# Sequence changes in a minibinder against NmrA-like family domain-containing protein 1

The target is NmrA-like family domain-containing protein 1 from Rotaria socialis.

Target sequence: MKPVIVVVGATDQQGGSVINALINSNKWTVRGLSRNISSEGSQKLIANGVQIISCNIDCFDECVEAFKDAYGVFAMTNYWECGMTKEYEQGMNMVNAAKQQGVRHFIWSSLPDTKAISTVV

Starting binder sequence: MNLKEAVKLFKEKYPDFRILLAQQDKENVYIIAVDKDGNNYFLTKKRSDEEGDFEKVKVDDKEIGELKAEMLELQLEYGPEKYPMLSVAN

Predicted complex (target, then binder):
Amino acid sequence: MKPVIVVVGATDQQGGSVINALINSNKWTVRGLSRNISSEGSQKLIANGVQIISCNIDCFDECVEAFKDAYGVFAMTNYWECGMTKEYEQGMNMVNAAKQQGVRHFIWSSLPDTKAISTVV
Amino acid sequence: MNLKEAVKLFKEKYPDFRILLAQQDKENVYIIAVDKDGNNYFLTKKRSDEEGDFEKVKVDDKEIGELKAEMLELQLEYGPEKYPMLSVAN
Repeated sequence: MKPVIVVVGATDQQGGSVINALINSNKWTVRGLSRNISSEGSQKLIANGVQIISCNIDCFDECVEAFKDAYGVFAMTNYWECGMTKEYEQGMNMVNAAKQQGVRHFIWSSLPDTKAISTVV
Repeated sequence: MNLKEAVKLFKEKYPDFRILLAQQDKENVYIIAVDKDGNNYFLTKKRSDEEGDFEKVKVDDKEIGELKAEMLELQLEYGPEKYPMLSVAN
């Protein structure tokens, strides 16, 4: 049984490319997250046989559910869409959800400089 | 030079770039970064050459995803001690 890797940010070009690379290695079960399963990006991945589930990463409880039984989580958040403070909050939701679900590897590929985040109140 | 030192140097030389992921192996430090205009780059620096500059290559979104997946798989398969990563600046 292949370990489950959750990919957050699955529906943009970088996310799709990460997912395809992970699938092609044949080592992992990939679970892609999308805010909107009906989106063109989500539907393309589904049509290619990628498991996509709905998740709003602003919501901690949805992150917990999405990370159930996950071996690893690779998260890409979008600084340009949500700004630094919101991106940090999304990241903390995911870190805490991964901790609760016992995720072995949490990698967050995202932008804000920690110094910049710590100075925004 | 180690990953932490290379990241510090990178931030000094490219203050307007943002690091998306960074990883080291035995020979090199690798940085995936984006500039203020949204352009993606893959940077490489030899660990033995502390005085040298980063080799910087502009890459597209597909290439960045493939590079991110490679960095991820090295950590998942061989562990963070062999392939240390830095994904979010603290």

All structures and effects described here are predicted by computation rather than measured, and real binding may differ.

## Trial 1

Introduced into the binder, G65D and Q75F give a predicted affinity that is severely compromised. Both positions lie in the binder's second helix, where Gly65 grazes target Gln14, Ser17 and Val18, and Gln75 rests against target Ile107. The variant cannot be placed reliably on the target. An aspartate may not fit where glycine sat, but the two changes cannot be separated, and neither is kept.

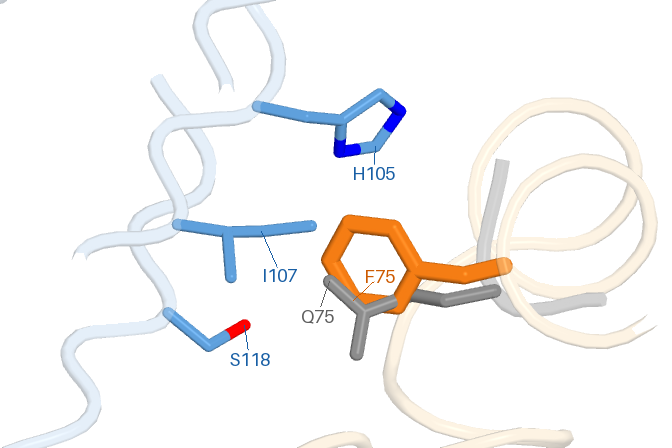
Q75F near target His105, Ile107 and Ser118; in the close-ups, old side chains are gray, new ones orange and target residues blue. In every panel, a dashed line is a polar contact in that particular model; some don't hold up in repeat predictions, and the text doesn't count them.

## Trial 2

If L21F, K68R, E73N and E77Q were made, binding would probably be much weaker. In the parent sequence, Leu21 of the first strand touches target Phe74 and Ser109. In the second helix, Lys68 hydrogen-bonds to target Gln14 and Ser109, Glu73 hydrogen-bonds to target Ser25 and Trp28, and Glu77 forms a salt bridge with target Lys27. The changes enlarge the first two side chains and neutralize the last two. No dependable complex emerges to show which matters, and all are discarded.

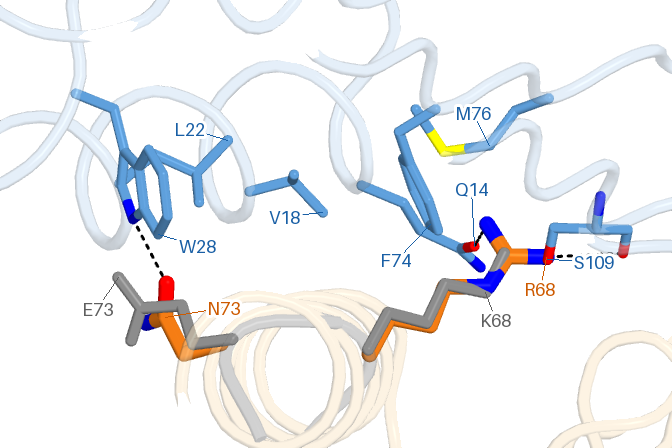
K68R and E73N, with target Gln14, Val18, Leu22, Trp28, Phe74 and Ser109.

## Trial 3

I19S, when placed in the parent sequence, shifts predicted binding unfavorably. Binder Ile19, in the first strand, only brushes target Ser110 and Leu111, and serine makes no lasting contact. The binder moves: its Val88 leaves target Trp108, while its Ala89 reaches target Leu111. Since isoleucine contributes little directly, its hydrophobic bulk may serve to support the strand. Ile19 stays.

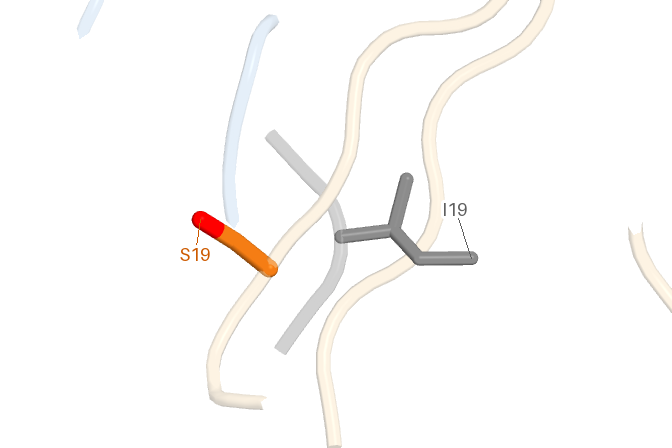
I19S, with no target residue near enough to be shown.

## Trial 4

Introducing G65H, E73N, L76H and N90E is expected to lower binding sharply. Binder Leu76 normally sits among target Ile5, Trp28, Tyr71 and His105, a largely hydrophobic site that may suit histidine poorly. The set also adds bulk at Gly65 and shortens the hydrogen-bonding Glu73, whereas the terminal Asn90 has no stable contact to lose. The binding mode becomes too uncertain to assign a cause, and the set is dropped.

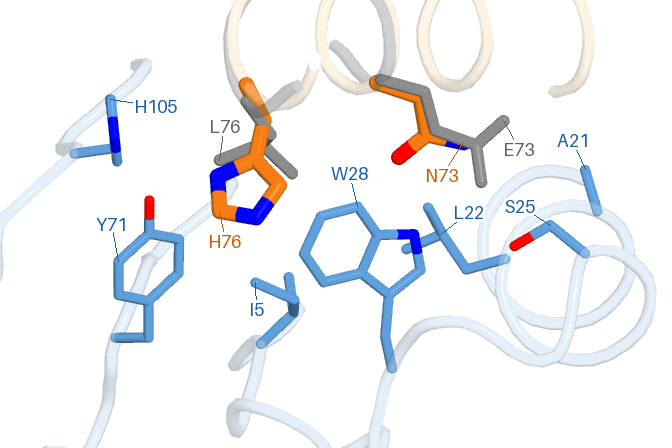
L76H and E73N, with the variant overlaid on the earlier pose, near target Ile5, Leu22, Ser25, Trp28, Tyr71 and His105.

## Trial 5

Introduced together, L21V, D61Y, L72F and N90L give a computed affinity that is compromised. In the binder, Val21 loses the contact with target Phe74. Tyr61 trades a hydrogen bond to target Gln14 for one to Asp12 and reaches Pro112 and Ile117. Phe72 exchanges target Leu22 for Ile5 and Val73, and Leu90 stays unengaged.

The binder shifts, and its Lys62 and Glu66 lose their backbone hydrogen bonds to target Ser17. The larger aromatic side chains may displace the helix, although no change is isolated. The parent sequence stands.

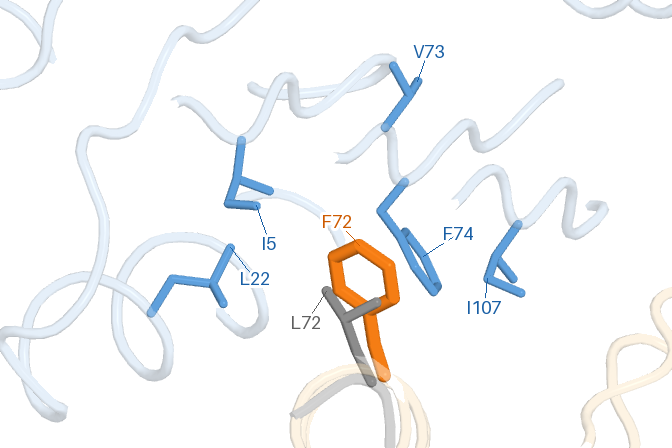
L72F among target Ile5, Leu22, Val73, Phe74 and Ile107.

## Trial 6

If L21I, I64K, G65A and M85Q were made, binding would probably be heavily compromised. Binder Ile64 lies against target Gln14, and Met85, in a loop, against target Ile107; both become polar. Leu21 takes on branching near the backbone, and Gly65 gains a methyl group. The complex is not predicted with confidence, so lost hydrophobic contact and crowding both remain possible causes. None of the changes is retained.

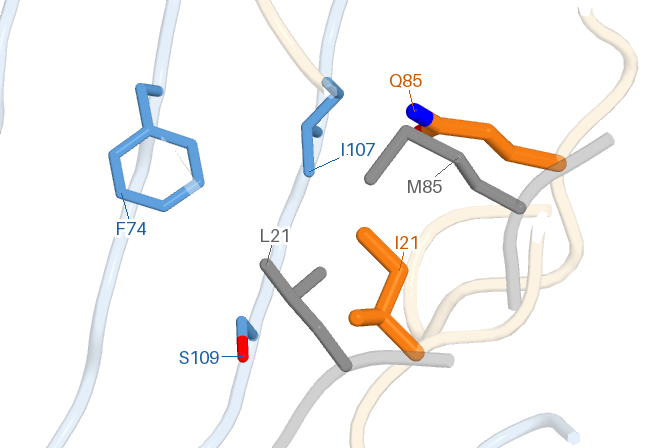
L21I and M85Q beside target Phe74, Ile107 and Ser109.

## Trial 7

L20M and Q75E, when placed in the parent sequence, shift predicted binding favorably. Binder Met20 preserves the backbone hydrogen bond to target Ser109. Glu75 keeps the contact with target Ile107 and adds a hydrogen bond to His105, whose ring is a plausible partner for a carboxylate. Elsewhere, binder Val88 gains a backbone-to-backbone hydrogen bond with target Trp108, and binder Glu73 settles against target Trp28. The gain belongs to the pair, and both changes enter the parent sequence.

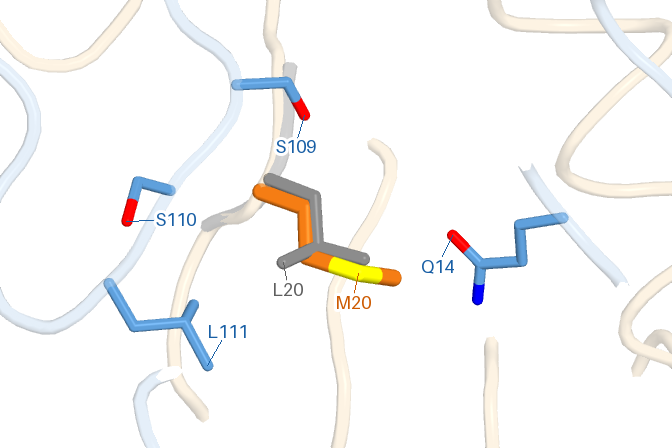
L20M near target Gln14, Ser109, Ser110 and Leu111.

## Trial 8

Introducing V59A is predicted to raise binding. Neither valine nor alanine at this binder loop position contacts the target consistently. Binder Leu76 gains a backbone hydrogen bond to target Tyr71, while binder Ser87 and Val88 lose their hydrogen bonds to target Trp108. These contacts do not explain the improvement, which may arise within the binder. V59A is carried forward.

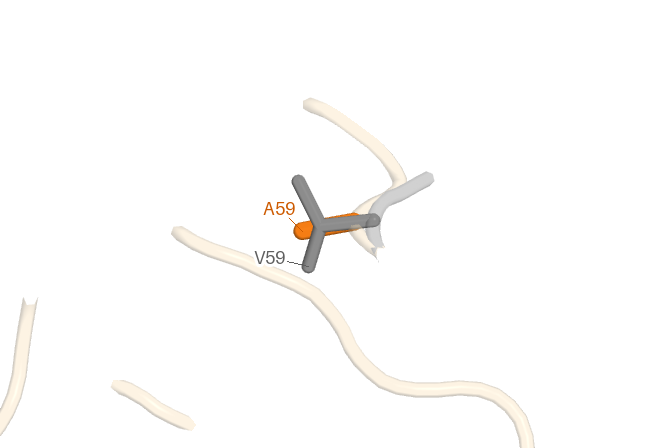
V59A, with no target residue within drawing range.

## Trial 9

Introduced into the binder, D61N gives a predicted affinity that is conserved. Asp61, in the second helix, touches target Gln13 and Gln14 and hydrogen-bonds to the latter. Asparagine, which can both donate and accept, bonds to each, and binder Ser87 regains its bond to the target Trp108 backbone. The negative charge thus appears dispensable, but the added bonds bring no clear benefit, and the change is not adopted here.

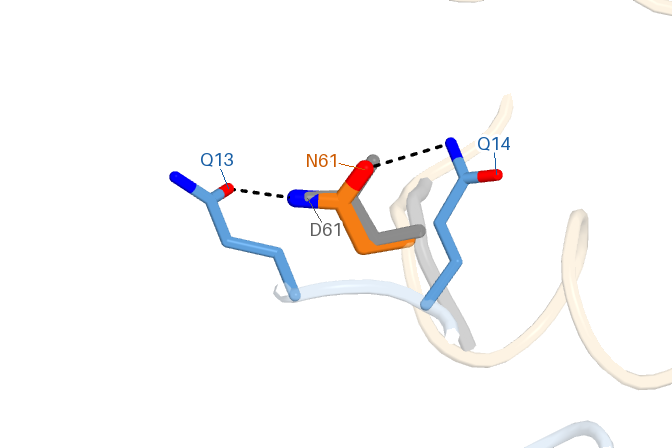
D61N next to target Gln13 and Gln14.

## Trial 10

If E77D were made, binding would probably be about the same. The shorter acid keeps the salt bridge with target Lys27 but gives up close packing with Lys27 and Trp28, and binder Leu76 loses its backbone bond to target Tyr71. Charge may matter more than length at this position. The parent sequence keeps Glu77.

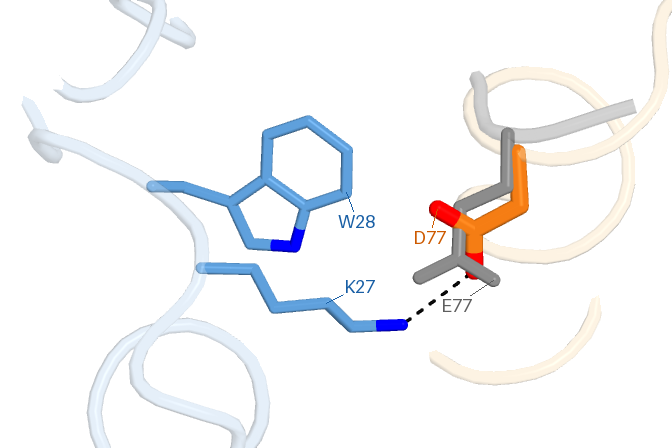
E77D with target Lys27 and Trp28.

## Trial 11

M20T and G65Q, when placed in the parent sequence, shift predicted binding very unfavorably. Threonine introduces branching where the binder's backbone bonds to target Ser109, and glutamine adds a long side chain facing target Gln14, Ser17 and Val18. No reliable arrangement is found, and both are rejected. Aspartate, histidine, alanine and glutamine at position 65 have now all accompanied large predicted losses. This suggests room only for glycine, though none was tested alone.

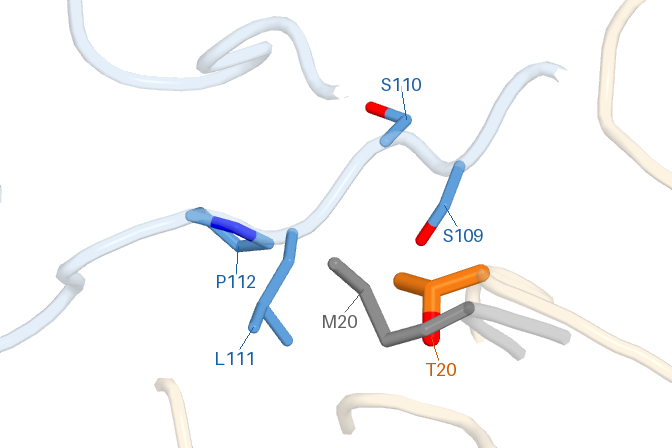
M20T near target Ser109, Ser110, Leu111 and Pro112.

## Trial 12

Introducing L76F is expected to leave binding essentially intact. Like leucine, binder Phe76 contacts target Ile5, Trp28 and His105 and makes the backbone hydrogen bond to Tyr71. Its packing moves from Tyr71 to Ile107, while binder Leu72 loses touch with target Leu22. The site seems to accept a larger hydrophobic group without rewarding it, so Leu76 remains.

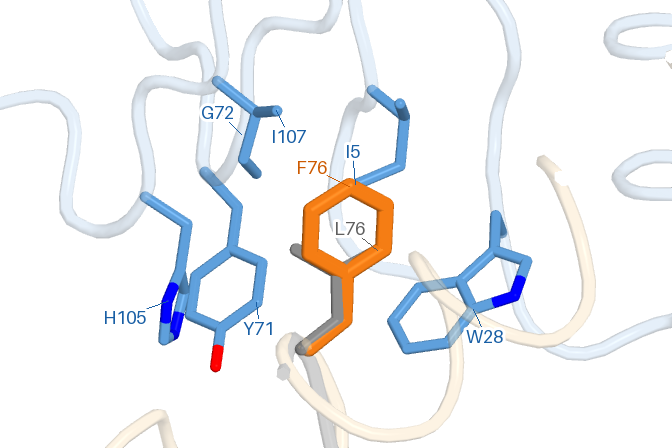
L76F among target Ile5, Trp28, Tyr71, His105 and Ile107.

## Trial 13

Introduced into the binder, E75P and E77Q give a modelled affinity that is greatly reduced. Pro75 loses the hydrogen bond to target His105 and the contact with Ile107. Gln77 leaves target Lys27 for Ile107 and Trp108, bonding to the Trp108 backbone. The binder is repositioned, and its Lys62 and Glu66 no longer bond to target Ser17. Proline may distort the helix, and the lost salt bridge may add to the cost. Neither change is kept.

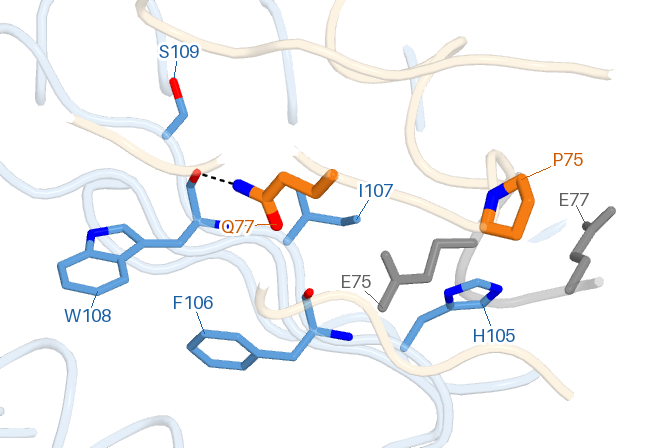
E77Q and E75P, with the old binder overlaid on the new pose, near target His105, Phe106, Ile107, Trp108 and Ser109.

## Trial 14

If R18F and K68W were made, binding would probably fall steeply. In the parent sequence, Arg18 of the first strand touches target Tyr79 and Pro112, forms a salt bridge with Glu87 and bonds to the Ser110 backbone. Phe18 holds none of these contacts. Binder Trp68 lies among target Ile5, Val18, Val73, Phe74 and Ile107, without lysine's bonds to Gln14 and Ser109.

The binder shifts, and its Met20 loses the backbone bond to target Ser109. Added hydrophobic contact apparently cannot replace these polar anchors, and both changes are discarded.

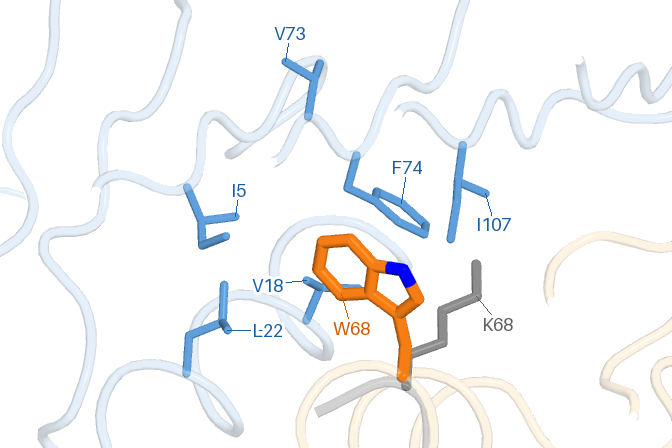
K68W, with the old binder overlaid on the new pose, among target Ile5, Val18, Leu22, Val73, Phe74 and Ile107.

## Trial 15

K68R, when placed alone in the parent sequence, weakens predicted binding markedly. Binder Arg68 retains the bonds to target Gln14 and Ser109 and the contact with Phe74, and it also reaches Val18, Met76 and the Ser110 backbone. The contacts therefore do not account for the loss. The site may accommodate lysine's compact charged tip better than a bulkier group, which would also fit trials 2 and 14. Lys68 stays.

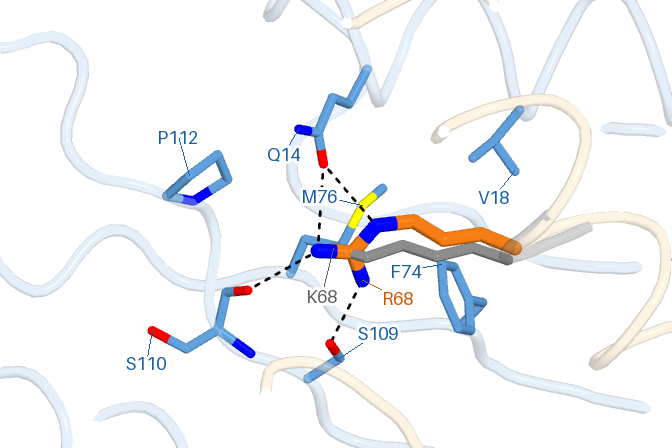
K68R with target Gln14, Val18, Phe74, Met76, Ser109 and Ser110.

## Trial 16

Introducing K62N and P80L is predicted to lower binding. Binder Asn62 keeps the backbone bond to target Ser17. In the loop after the second helix, Pro80 makes only glancing contact with target His105, which leucine does not sustain. So small a difference explains little; asparagine may favor the helix less, or proline may be needed to shape the loop. The parent sequence is unchanged.

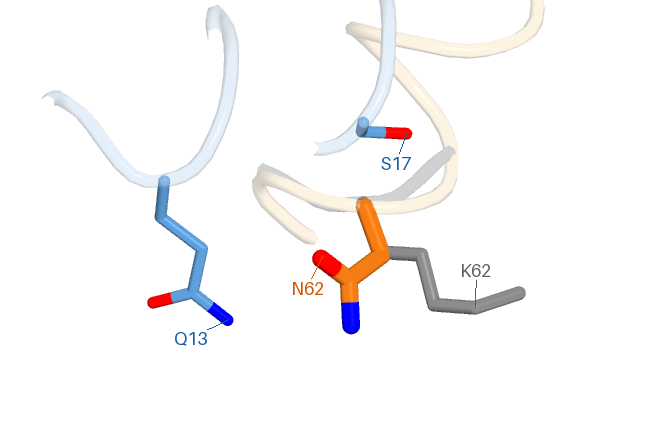
K62N near target Gln13 and Ser17.

## Trial 17

Introduced into the binder, V29A, D61N, I64V and V88L give a predicted affinity that is improved. Ala29, in the second strand, has no lasting target contact, like the valine before it. Asn61 bonds to target Gln13 and Gln14, and Val64 preserves the contact with Gln14.

In the binder's terminal loop, Leu88 extends valine's contact with target Trp108 to Ser109 and Ser110 and forms a backbone-to-backbone hydrogen bond with Trp108. Binder Ser87 also re-engages that residue. A better-seated loop is a plausible explanation, but only D61N has been tested alone, with little effect. All four changes join the parent sequence.

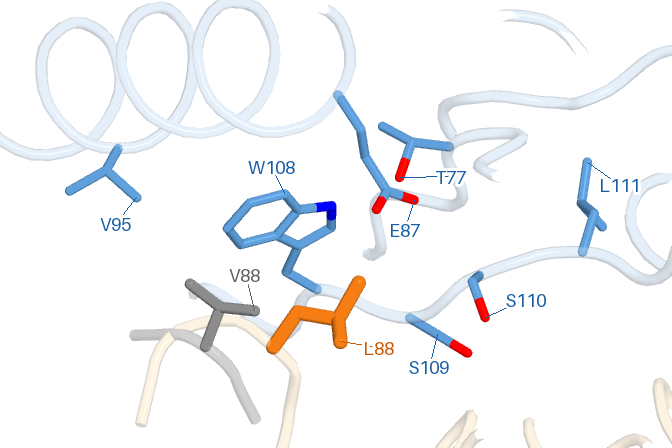
V88L with target Thr77, Glu87, Val95, Trp108, Ser109, Ser110 and Leu111.

## Trial 18

If M20N were made, binding would probably be compromised. In the current parent sequence, Met20 lies against target Ser110 and Leu111 in addition to its backbone bond with Ser109. Asparagine keeps the bond but loses that packing, suggesting that a longer, nonpolar side chain is useful here. Met20 is retained.

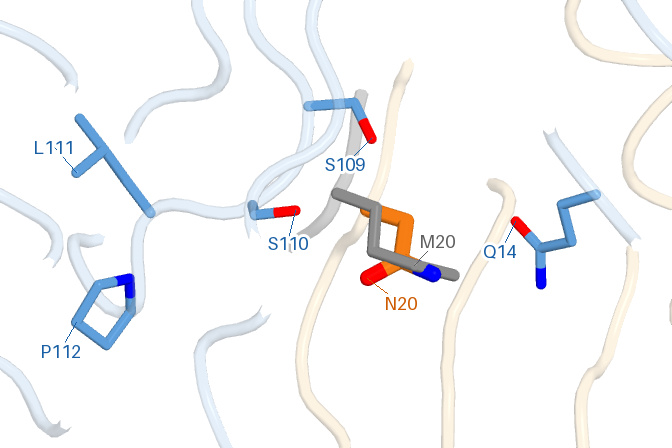
M20N near target Gln14, Ser109, Ser110, Leu111 and Pro112.

## Final design

The best design is that of trial 17, which carries L20M, V29A, V59A, D61N, I64V, Q75E and V88L. Its interface is modelled with confidence, and its predicted binding is far better than that of the starting binder.

Final binder sequence: MNLKEAVKLFKEKYPDFRIMLAQQDKENAYIIAVDKDGNNYFLTKKRSDEEGDFEKVKADNKEVGELKAEMLELELEYGPEKYPMLSLAN

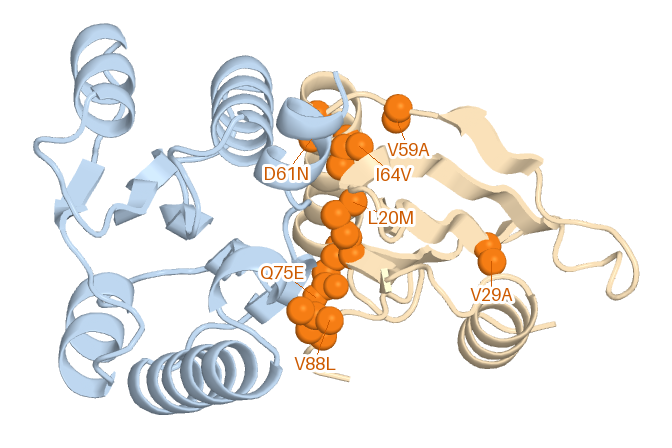
The final complex, with the target in pale blue, the binder in pale orange and side chains that differ from the start as orange spheres.

## What the predictions favor

The predictions favor a binder helix that lays hydrophobic side chains across the target's Ile5, Val18, Leu22, Trp28, Phe74 and Ile107. Binder Ala69, Leu72 and Leu76 provide this surface, with phenylalanine tolerated at 76, supported by Leu21 and Met85 from outside the helix.

Polar binder residues complete the helix's contacts. Lysine at 68, bonding to target Gln14 and Ser109, is strongly preferred over arginine. Asparagine or aspartate at 61 suits the target's Gln13 and Gln14, and either acid at 77 pairs with target Lys27. Binder Glu73 meets target Ser25 and Trp28, and binder Glu75 meets target His105. Glycine at 65 appears to let the helix approach target Ser17, which bonds to the binder backbone at 62 and 66.

The target's strand from Trp108 to Ser110 is held by backbone hydrogen bonds and packing from binder Met20 and Leu88, while binder Arg18 pairs with target Glu87 nearby. Away from direct contact, the predictions favor isoleucine over serine at binder position 19 and alanine over valine at 59.

The single changes to avoid in the binder are K68R, I19S and M20N. On the weaker evidence of combined changes, the predictions also disfavor any side chain at 65, proline within the helix, replacing Leu21, and removing the charges at 18, 73 and 77.